# Mutations in an antibody Fv against a bacterial CDGSH domain

The Fv covered a mixed surface on a bacterial iron-binding zinc finger CDGSH type domain-containing protein. The site ran from strands bearing nonpolar and basic side chains, across neighbouring loops, to a charged helical segment.

Target sequence: MTPVVEIKVRDHGPYKVTGPVRLIDAEGNTFDVGDGPIALCRCGWSKTKPFCDRTHREEGFESCERASD

Starting Fv: VH: QVQLQQSGPRLVRPSQTLSLTCAISGDSITSLFILWSWIRQSPSRGLEWLGRTYYLHQWINDYAVSVKSRITVNPDTSRNQFTLQLNSVTPEDTALYYCARLDDTDYSVSFAYWGQGTLVTVSS VL: QSALTQPASVSGSPGQSITISCTGTSSDIGRGNYVSWYQQHPDKAPKVLLYDVSKRPSGVSSRFSGSKSGNTASLTISGLQAEDQADYHCSSDARGNQIVFGGGTKLTVL

Computed backbone of the complex, before any changes:
Amino acid sequence: MTPVVEIKVRDHGPYKVTGPVRLIDAEGNTFDVGDGPIALCRCGWSKTKPFCDRTHREEGFESCERASD
Amino acid sequence: QVQLQQSGPRLVRPSQTLSLTCAISGDSITSLFILWSWIRQSPSRGLEWLGRTYYLHQWINDYAVSVKSRITVNPDTSRNQFTLQLNSVTPEDTALYYCARLDDTDYSVSFAYWGQGTLVTVSS
Amino acid sequence: QSALTQPASVSGSPGQSITISCTGTSSDIGRGNYVSWYQQHPDKAPKVLLYDVSKRPSGVSSRFSGSKSGNTASLTISGLQAEDQADYHCSSDARGNQIVFGGGTKLTVL
């Protein structure tokens, strides 16, 4: 059985990725993300894209996504 | 269980640097969405947030405007601890100092874990 | 001098309800800021009562409730009990990467 990678869409915030993942850029090069969970920007305002830097809080990003809509 | 253990001197002379250490057990200082904070309390000022350090794929520091010119908060990943340095202290810096863990999760944005507190007196 | 304004003291009798206000500005309370409330008994560290304005951690009595309107957050304690006598602090995740606290409120249960 392949381990399940969990991606949580946090209310008003980033995607939280837990589990084994390779994050690659458009040219196929791998980001160094370590072994822990990752926070990926969802608000589009991070100064360290693709990673969250908490700018979503400063800009007042609003998004509550629910899978059962 | 997460525990925060404080250490450091309790008496500091005016104009010197106040230094405190907060050792973390039961958690990692690099835990995602966890902000490691210093808060102080005095009768005249109540609770006062001083600053924080946290890891979000890089180290980020935020400092209270009132102390921004004098404060440094440093992580130490090898010892799983973080420090407060407050320069050029005066008697107005006399307070009970806490380290605290701010949980910035979907279910909690709150200081759920606090160190034991260190009463620091600034006096000649 | 705190950034958030709370009454210095409030009092009530056992069984009554009381409300503690926490007033700030649009940058620290008004713009969907996270607001939390802490109870502090003498010689102890603060304990979280509410987070995100109105949510209770596991183990916190439903007698504690919270709300926010404009630049003011409120903590309501219903069915006052003697053990509720303590200091109460509000806090917000304010703009500019700041955390701010209220000046604290001493609750006396008469």

All structures and outcomes were computed rather than measured, with each effect inferred by comparing predicted interfaces. Numbering is sequential along each chain and follows no antibody scheme. Binder residues are marked VH or VL, and unmarked residues belong to the target.

## VH L32Y

In CDR-H1, VH L32 lay against K16, P37, I38 and A39. Versus the starting design, the tyrosine variant was predicted to be the weaker binder. Its pose was uncertain, but a large ring may have fitted poorly against these strands.

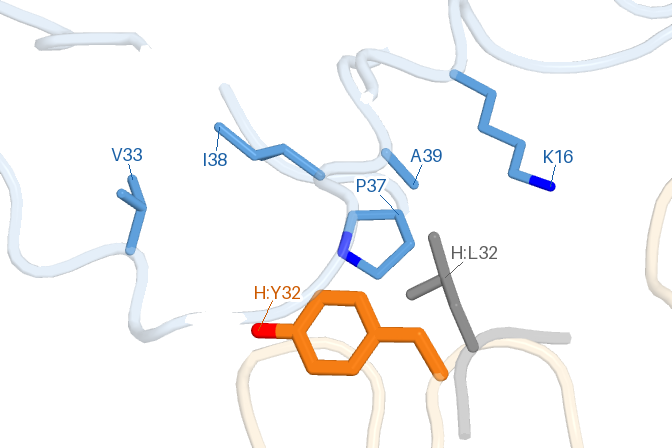
VH L32Y near K16, P37, I38 and A39, with the old side chain gray, the new one orange and target residues blue. Each close-up shows one of several predicted models, with close polar atoms joined by dashes; the description keeps to bonds found in a majority of the models.

## VH F33V

VH F33 rested on R10, P14, K16 and A39. Valine sharply lowered the predicted affinity. The variant could not be placed reliably, and its short side chain probably failed to span the patch that the ring had covered.

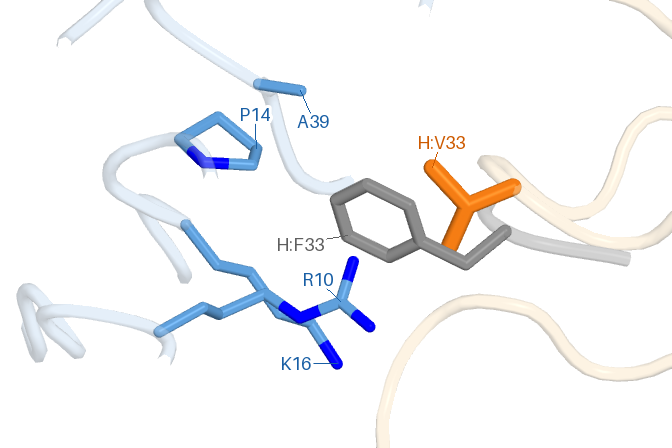
VH F33V laid onto the earlier pose, with R10, P14, K16 and A39.

## VH R52G with VL D93G

VH R52 sat near the like-charged R54, while VL D93 formed salt bridges with R54 and R57. The computed verdict on two glycines was an impaired binder. No dependable pose emerged. Losing the salt bridges was a plausible cause, but the two mutations could not be separated.

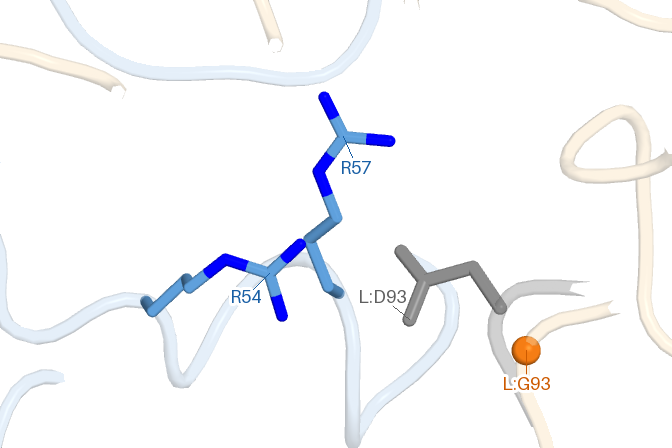
VL D93G laid onto the earlier pose, with R54 and R57.

## VH L56E

In CDR-H2, VH L56 touched C52, D53 and R54. Against the current lead, still the starting design, the glutamate variant was expected to bind more weakly. Its placement was unresolved, though it likely gave up nonpolar packing and brought a negative charge near D53.

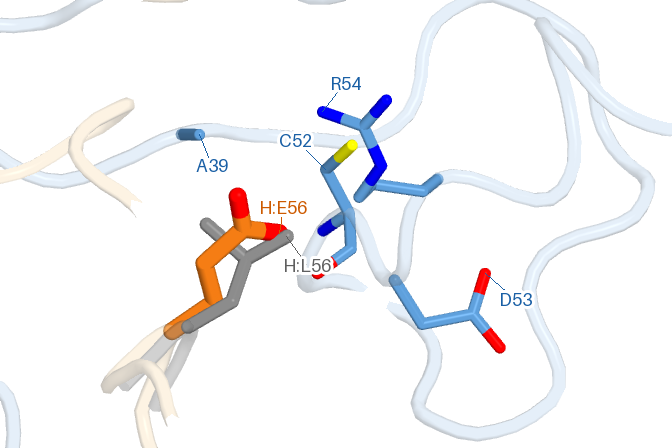
VH L56E beside C52, D53 and R54.

## VL D93E

The CDR-L3 aspartate that paired with R54 and R57 was lengthened by one methylene. This raised the predicted affinity, and the variant became the current lead. Both salt bridges persisted, and VL R31 gained a hydrogen bond to the R57 backbone, while VL N97 stopped packing against E58. The longer acid may have reached the arginines more comfortably.

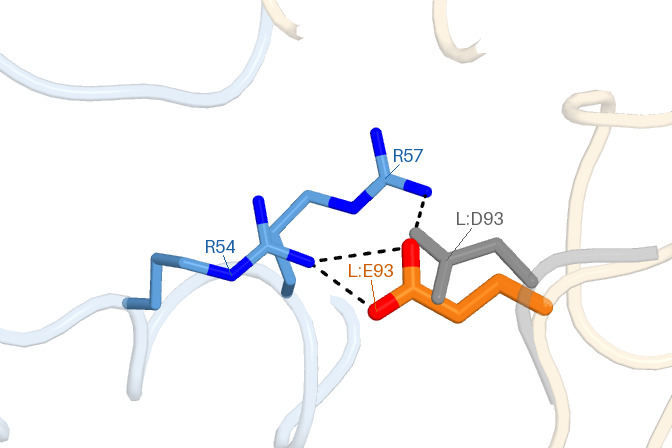
VL D93E with R54 and R57.

## VH D106G

In the current lead, VH D106 of CDR-H3 formed a salt bridge with K8. The glycine variant was modelled as a roughly equivalent binder and was not kept. Glycine only grazed R10, D11, H12 and R57, but the VH Y107 backbone gained a hydrogen bond to R57, perhaps offsetting the lost charge pair.

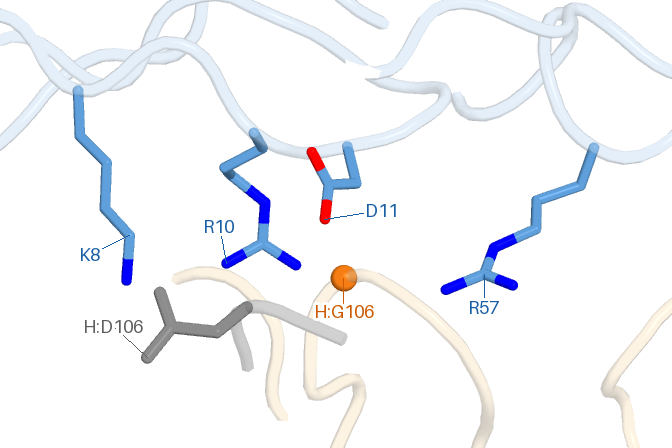
VH D106G near K8, R10, D11 and R57.

## VH D104Q with VH D106W

VH D104 formed salt bridges with R10, R54 and R57 and a backbone hydrogen bond to R10, while VH D106 paired with K8. Versus the current lead, the double variant was predicted to bind far more weakly. No trustworthy pose was obtained. Removing two acids from a basic site, adding a bulky indole, or both could have been responsible.

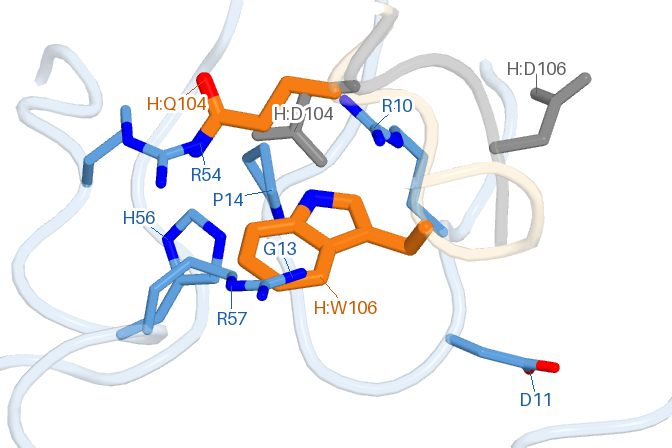
VH D104Q and VH D106W laid onto the earlier pose, near R10, D11, R54 and R57.

## VH D104M

Here VH D104, the partner of three arginines, was mutated alone. Methionine greatly lowered the computed affinity. The binding geometry was uncertain, but a neutral side chain presumably left the clustered positive charges poorly compensated, as glutamine would have.

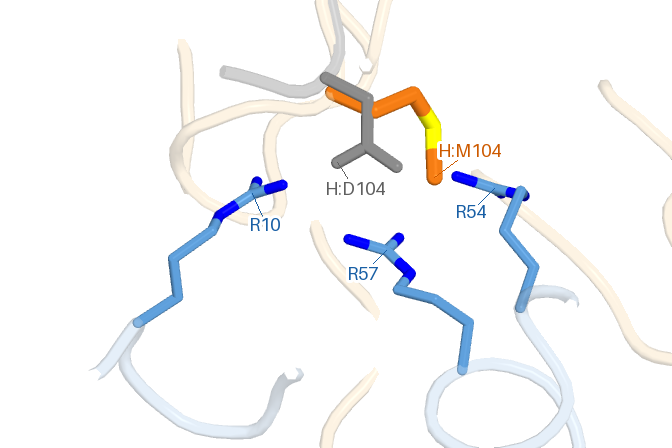
VH D104M laid onto the earlier pose, with R10, R54 and R57.

## VH F33V on the VL D93E background

Valine again replaced the ring that covered R10, P14, K16 and A39. The predicted verdict was a severely impaired binder. Once more there was no reliable pose, and the agreement across two backgrounds suggested that this patch needed a broad side chain.

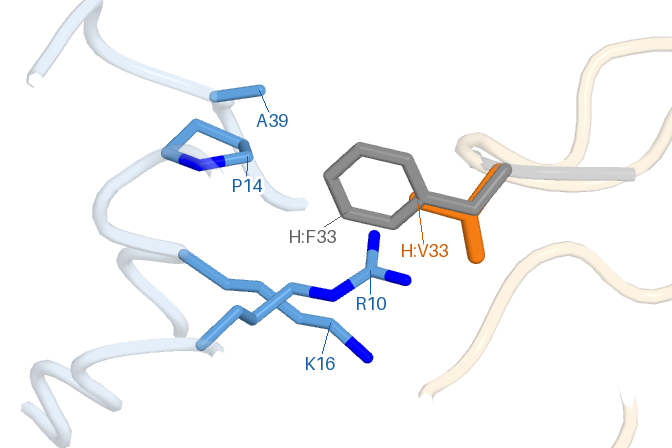
VH F33V overlaid on the earlier pose, beside R10, P14, K16 and A39.

## VH R52W

Tryptophan replaced VH R52, whose positive charge lay close to R54. Compared with the current lead, this was modelled as the weaker binder. The indole made no consistent contact with the target. The contacts did not explain the loss, since removing a like charge would ordinarily help.

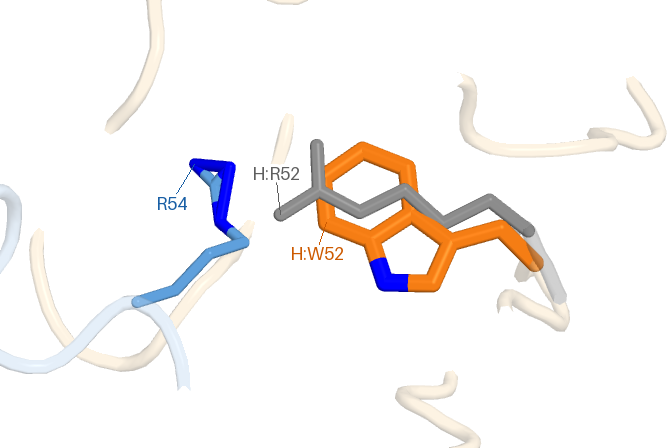
VH R52W with R54.

## VL N97I

VL N97 hydrogen-bonded to E58 through its backbone. Isoleucine reduced the expected affinity. It packed against E58, but that hydrogen bond disappeared, along with those from the VL G96 backbone to E58 and from VL R31 to the R57 backbone. The branched side chain may have shifted CDR-L3 out of its bonding geometry.

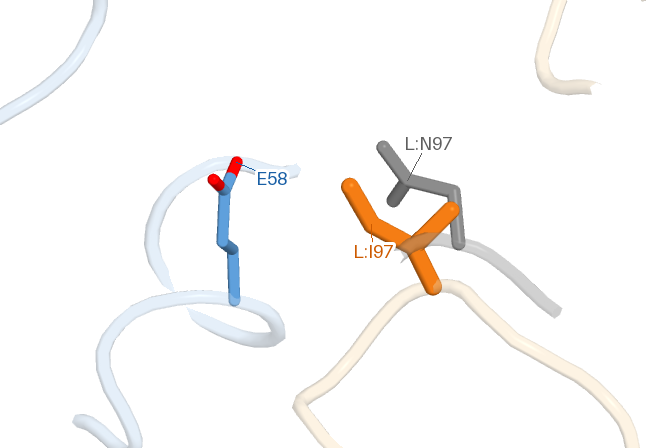
VL N97I with E58.

## VH S108G

VH S108 in CDR-H3 had no lasting contact with the target. The computed verdict on glycine was an improved binder, and the mutation joined VL D93E in the current lead. The backbones of VH G108, VH T105 and VH Y107 all gained hydrogen bonds to R57. Glycine's conformational freedom probably let the loop turn its carbonyls toward the arginine.

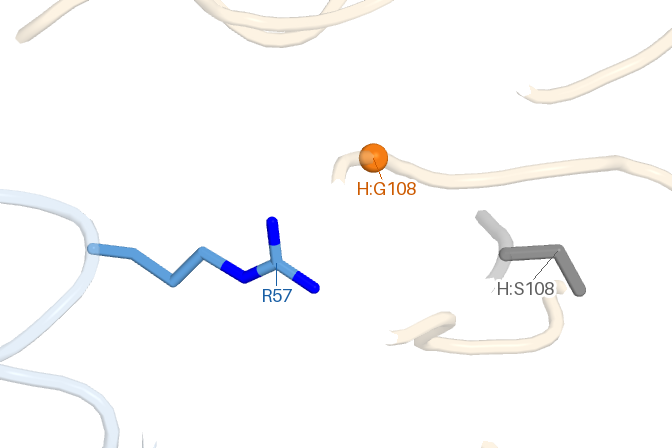
VH S108G with R57, the old binder laid onto the new pose.

## VH L35D

VH L35 leaned against R54. Versus the current lead, the aspartate variant was predicted to be a much weaker binder. Its pose remained undetermined. Although an acid can pair with arginine, this position probably needed nonpolar packing, and partly burying a charge would have been costly.

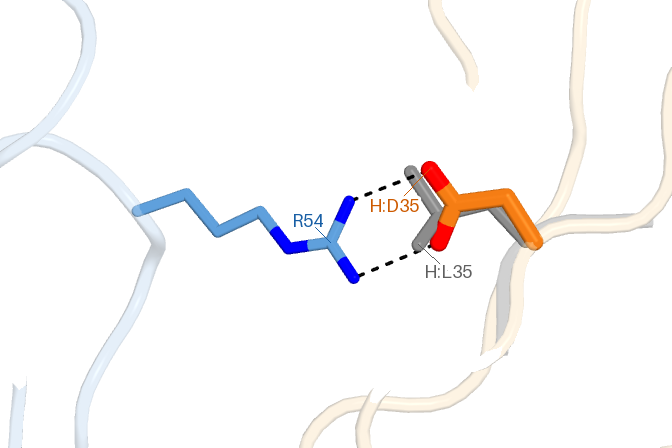
VH L35D with R54.

## VH I60F

In the current lead, VH I60 of CDR-H2 touched D53. Phenylalanine raised the modelled affinity and was carried forward. The ring touched the same residue and may have covered it more fully, though the contacts alone did not account for the gain.

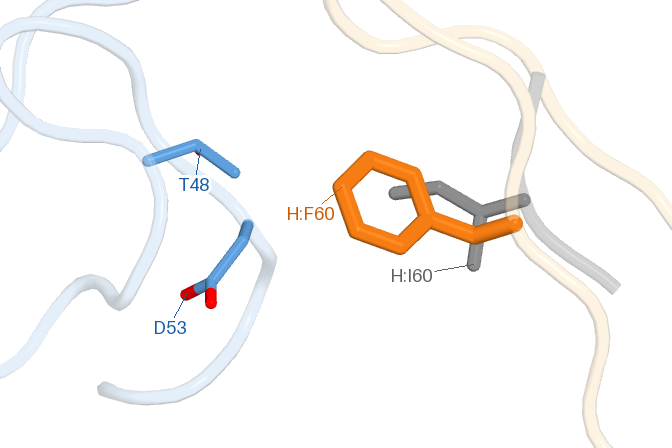
VH I60F near T48 and D53.

## VH L32I with VH D106G

VH L32 contacted K16, P37, I38 and A39, while VH D106 formed salt bridges with K8 and R10 and lay against R10. The pair gave a predicted improvement in binding and entered the current lead.

VH I32 kept all but the A39 contact, and VH G106 only brushed R10, D11 and R57. Salt bridges were regained from VH D104 to R10 and from VL E93 to R57, as was VH L56 packing against C52. VH T105 lost its backbone hydrogen bonds to R10 and R57, and VL R31 lost its bond to the R57 backbone. The interface may have settled around the remaining acids. Neither mutation was isolated on this background, although VH D106G had earlier been about neutral.

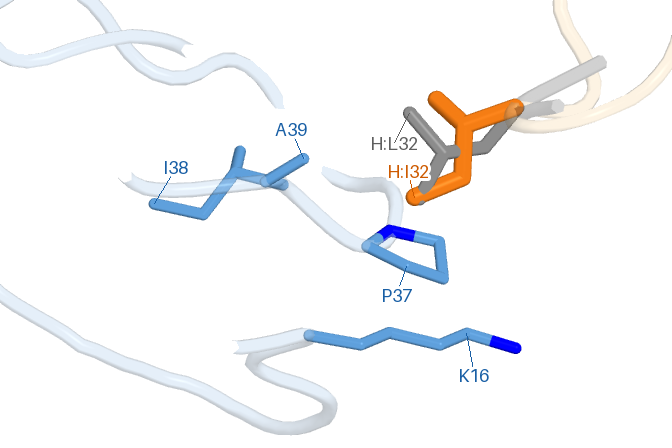
VH L32I with K16, P37, I38 and A39.

## VH H57F

VH H57 of CDR-H2 rested against F51. Relative to the current lead, the phenylalanine variant was expected to be the weaker binder. The ring touched both I38 and F51, but VL R31 lost a hydrogen bond to the E58 backbone. The extra packing may have come with an unfavourable shift of the Fv.

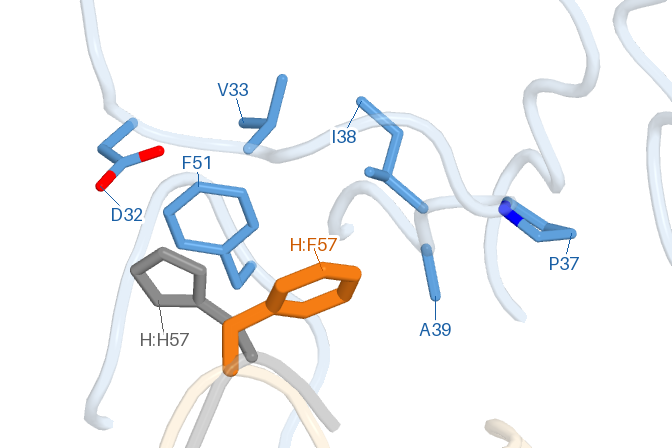
VH H57F near P37, I38, A39 and F51.

## VH G106R

VH G106 made only glancing contact with R10, D11 and R57. Arginine lowered the predicted affinity. It sat close to the like-charged R66, and the interface lost the VH D104 salt bridge to R10, the VH Y107 hydrogen bond to D11 and VH L56 packing against R54. VH H57 gained packing against T48 and hydrogen bonds to T48 and the C52 backbone. Repulsion from this basic surface probably displaced CDR-H3.

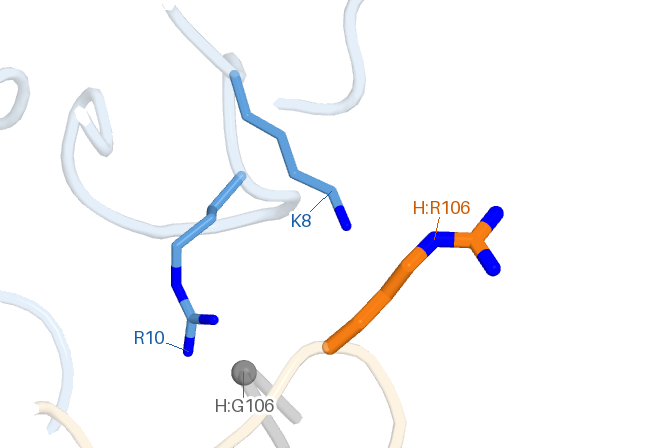
VH G106R with K8 and R10, the old binder laid onto the new pose.

## The final design

The best design carried VH L32I, VH I60F, VH D106G, VH S108G and VL D93E. It was predicted to bind far better than the start, with a confidently modelled interface.

Final Fv: VH: QVQLQQSGPRLVRPSQTLSLTCAISGDSITSIFILWSWIRQSPSRGLEWLGRTYYLHQWFNDYAVSVKSRITVNPDTSRNQFTLQLNSVTPEDTALYYCARLDDTGYGVSFAYWGQGTLVTVSS VL: QSALTQPASVSGSPGQSITISCTGTSSDIGRGNYVSWYQQHPDKAPKVLLYDVSKRPSGVSSRFSGSKSGNTASLTISGLQAEDQADYHCSSEARGNQIVFGGGTKLTVL

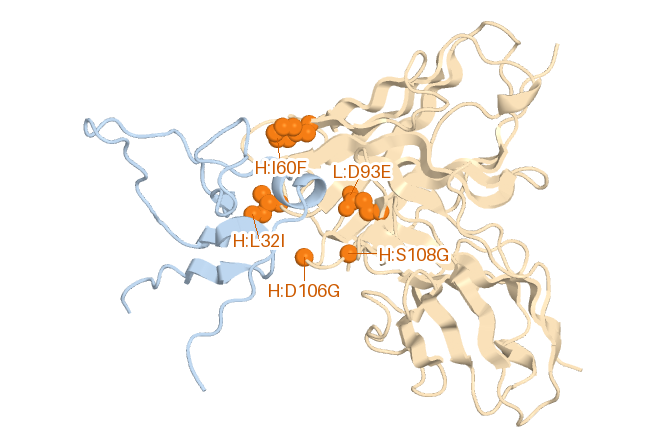
The whole final complex, with the target pale blue, the binder pale orange and side chains that differ from the start as orange spheres.

## What this target wants from a binder

The predictions favoured acids directed at the target's arginines: aspartate at VH 104 for R10, R54 and R57, and glutamate at VL 93 for R54 and R57. They also favoured glycine at VH 108, probably for loop shape, and asparagine at VL 97, with the CDR-L3 backbone bonding to E58.

Around this charged centre, they favoured nonpolar packing: phenylalanine at VH 33 over R10, P14, K16 and A39, an aliphatic side chain at VH 32, leucines at VH 35 and VH 56 against R54, and phenylalanine at VH 60 against D53.

The costliest predicted changes were neutralizing VH 104, shrinking VH 33 and placing an acid at VH 35. Tyrosine at VH 32, tryptophan at VH 52, glutamate at VH 56 and phenylalanine at VH 57 were also disfavoured. VH 106 could give up its acid for glycine, but the predictions argued against a positive charge there.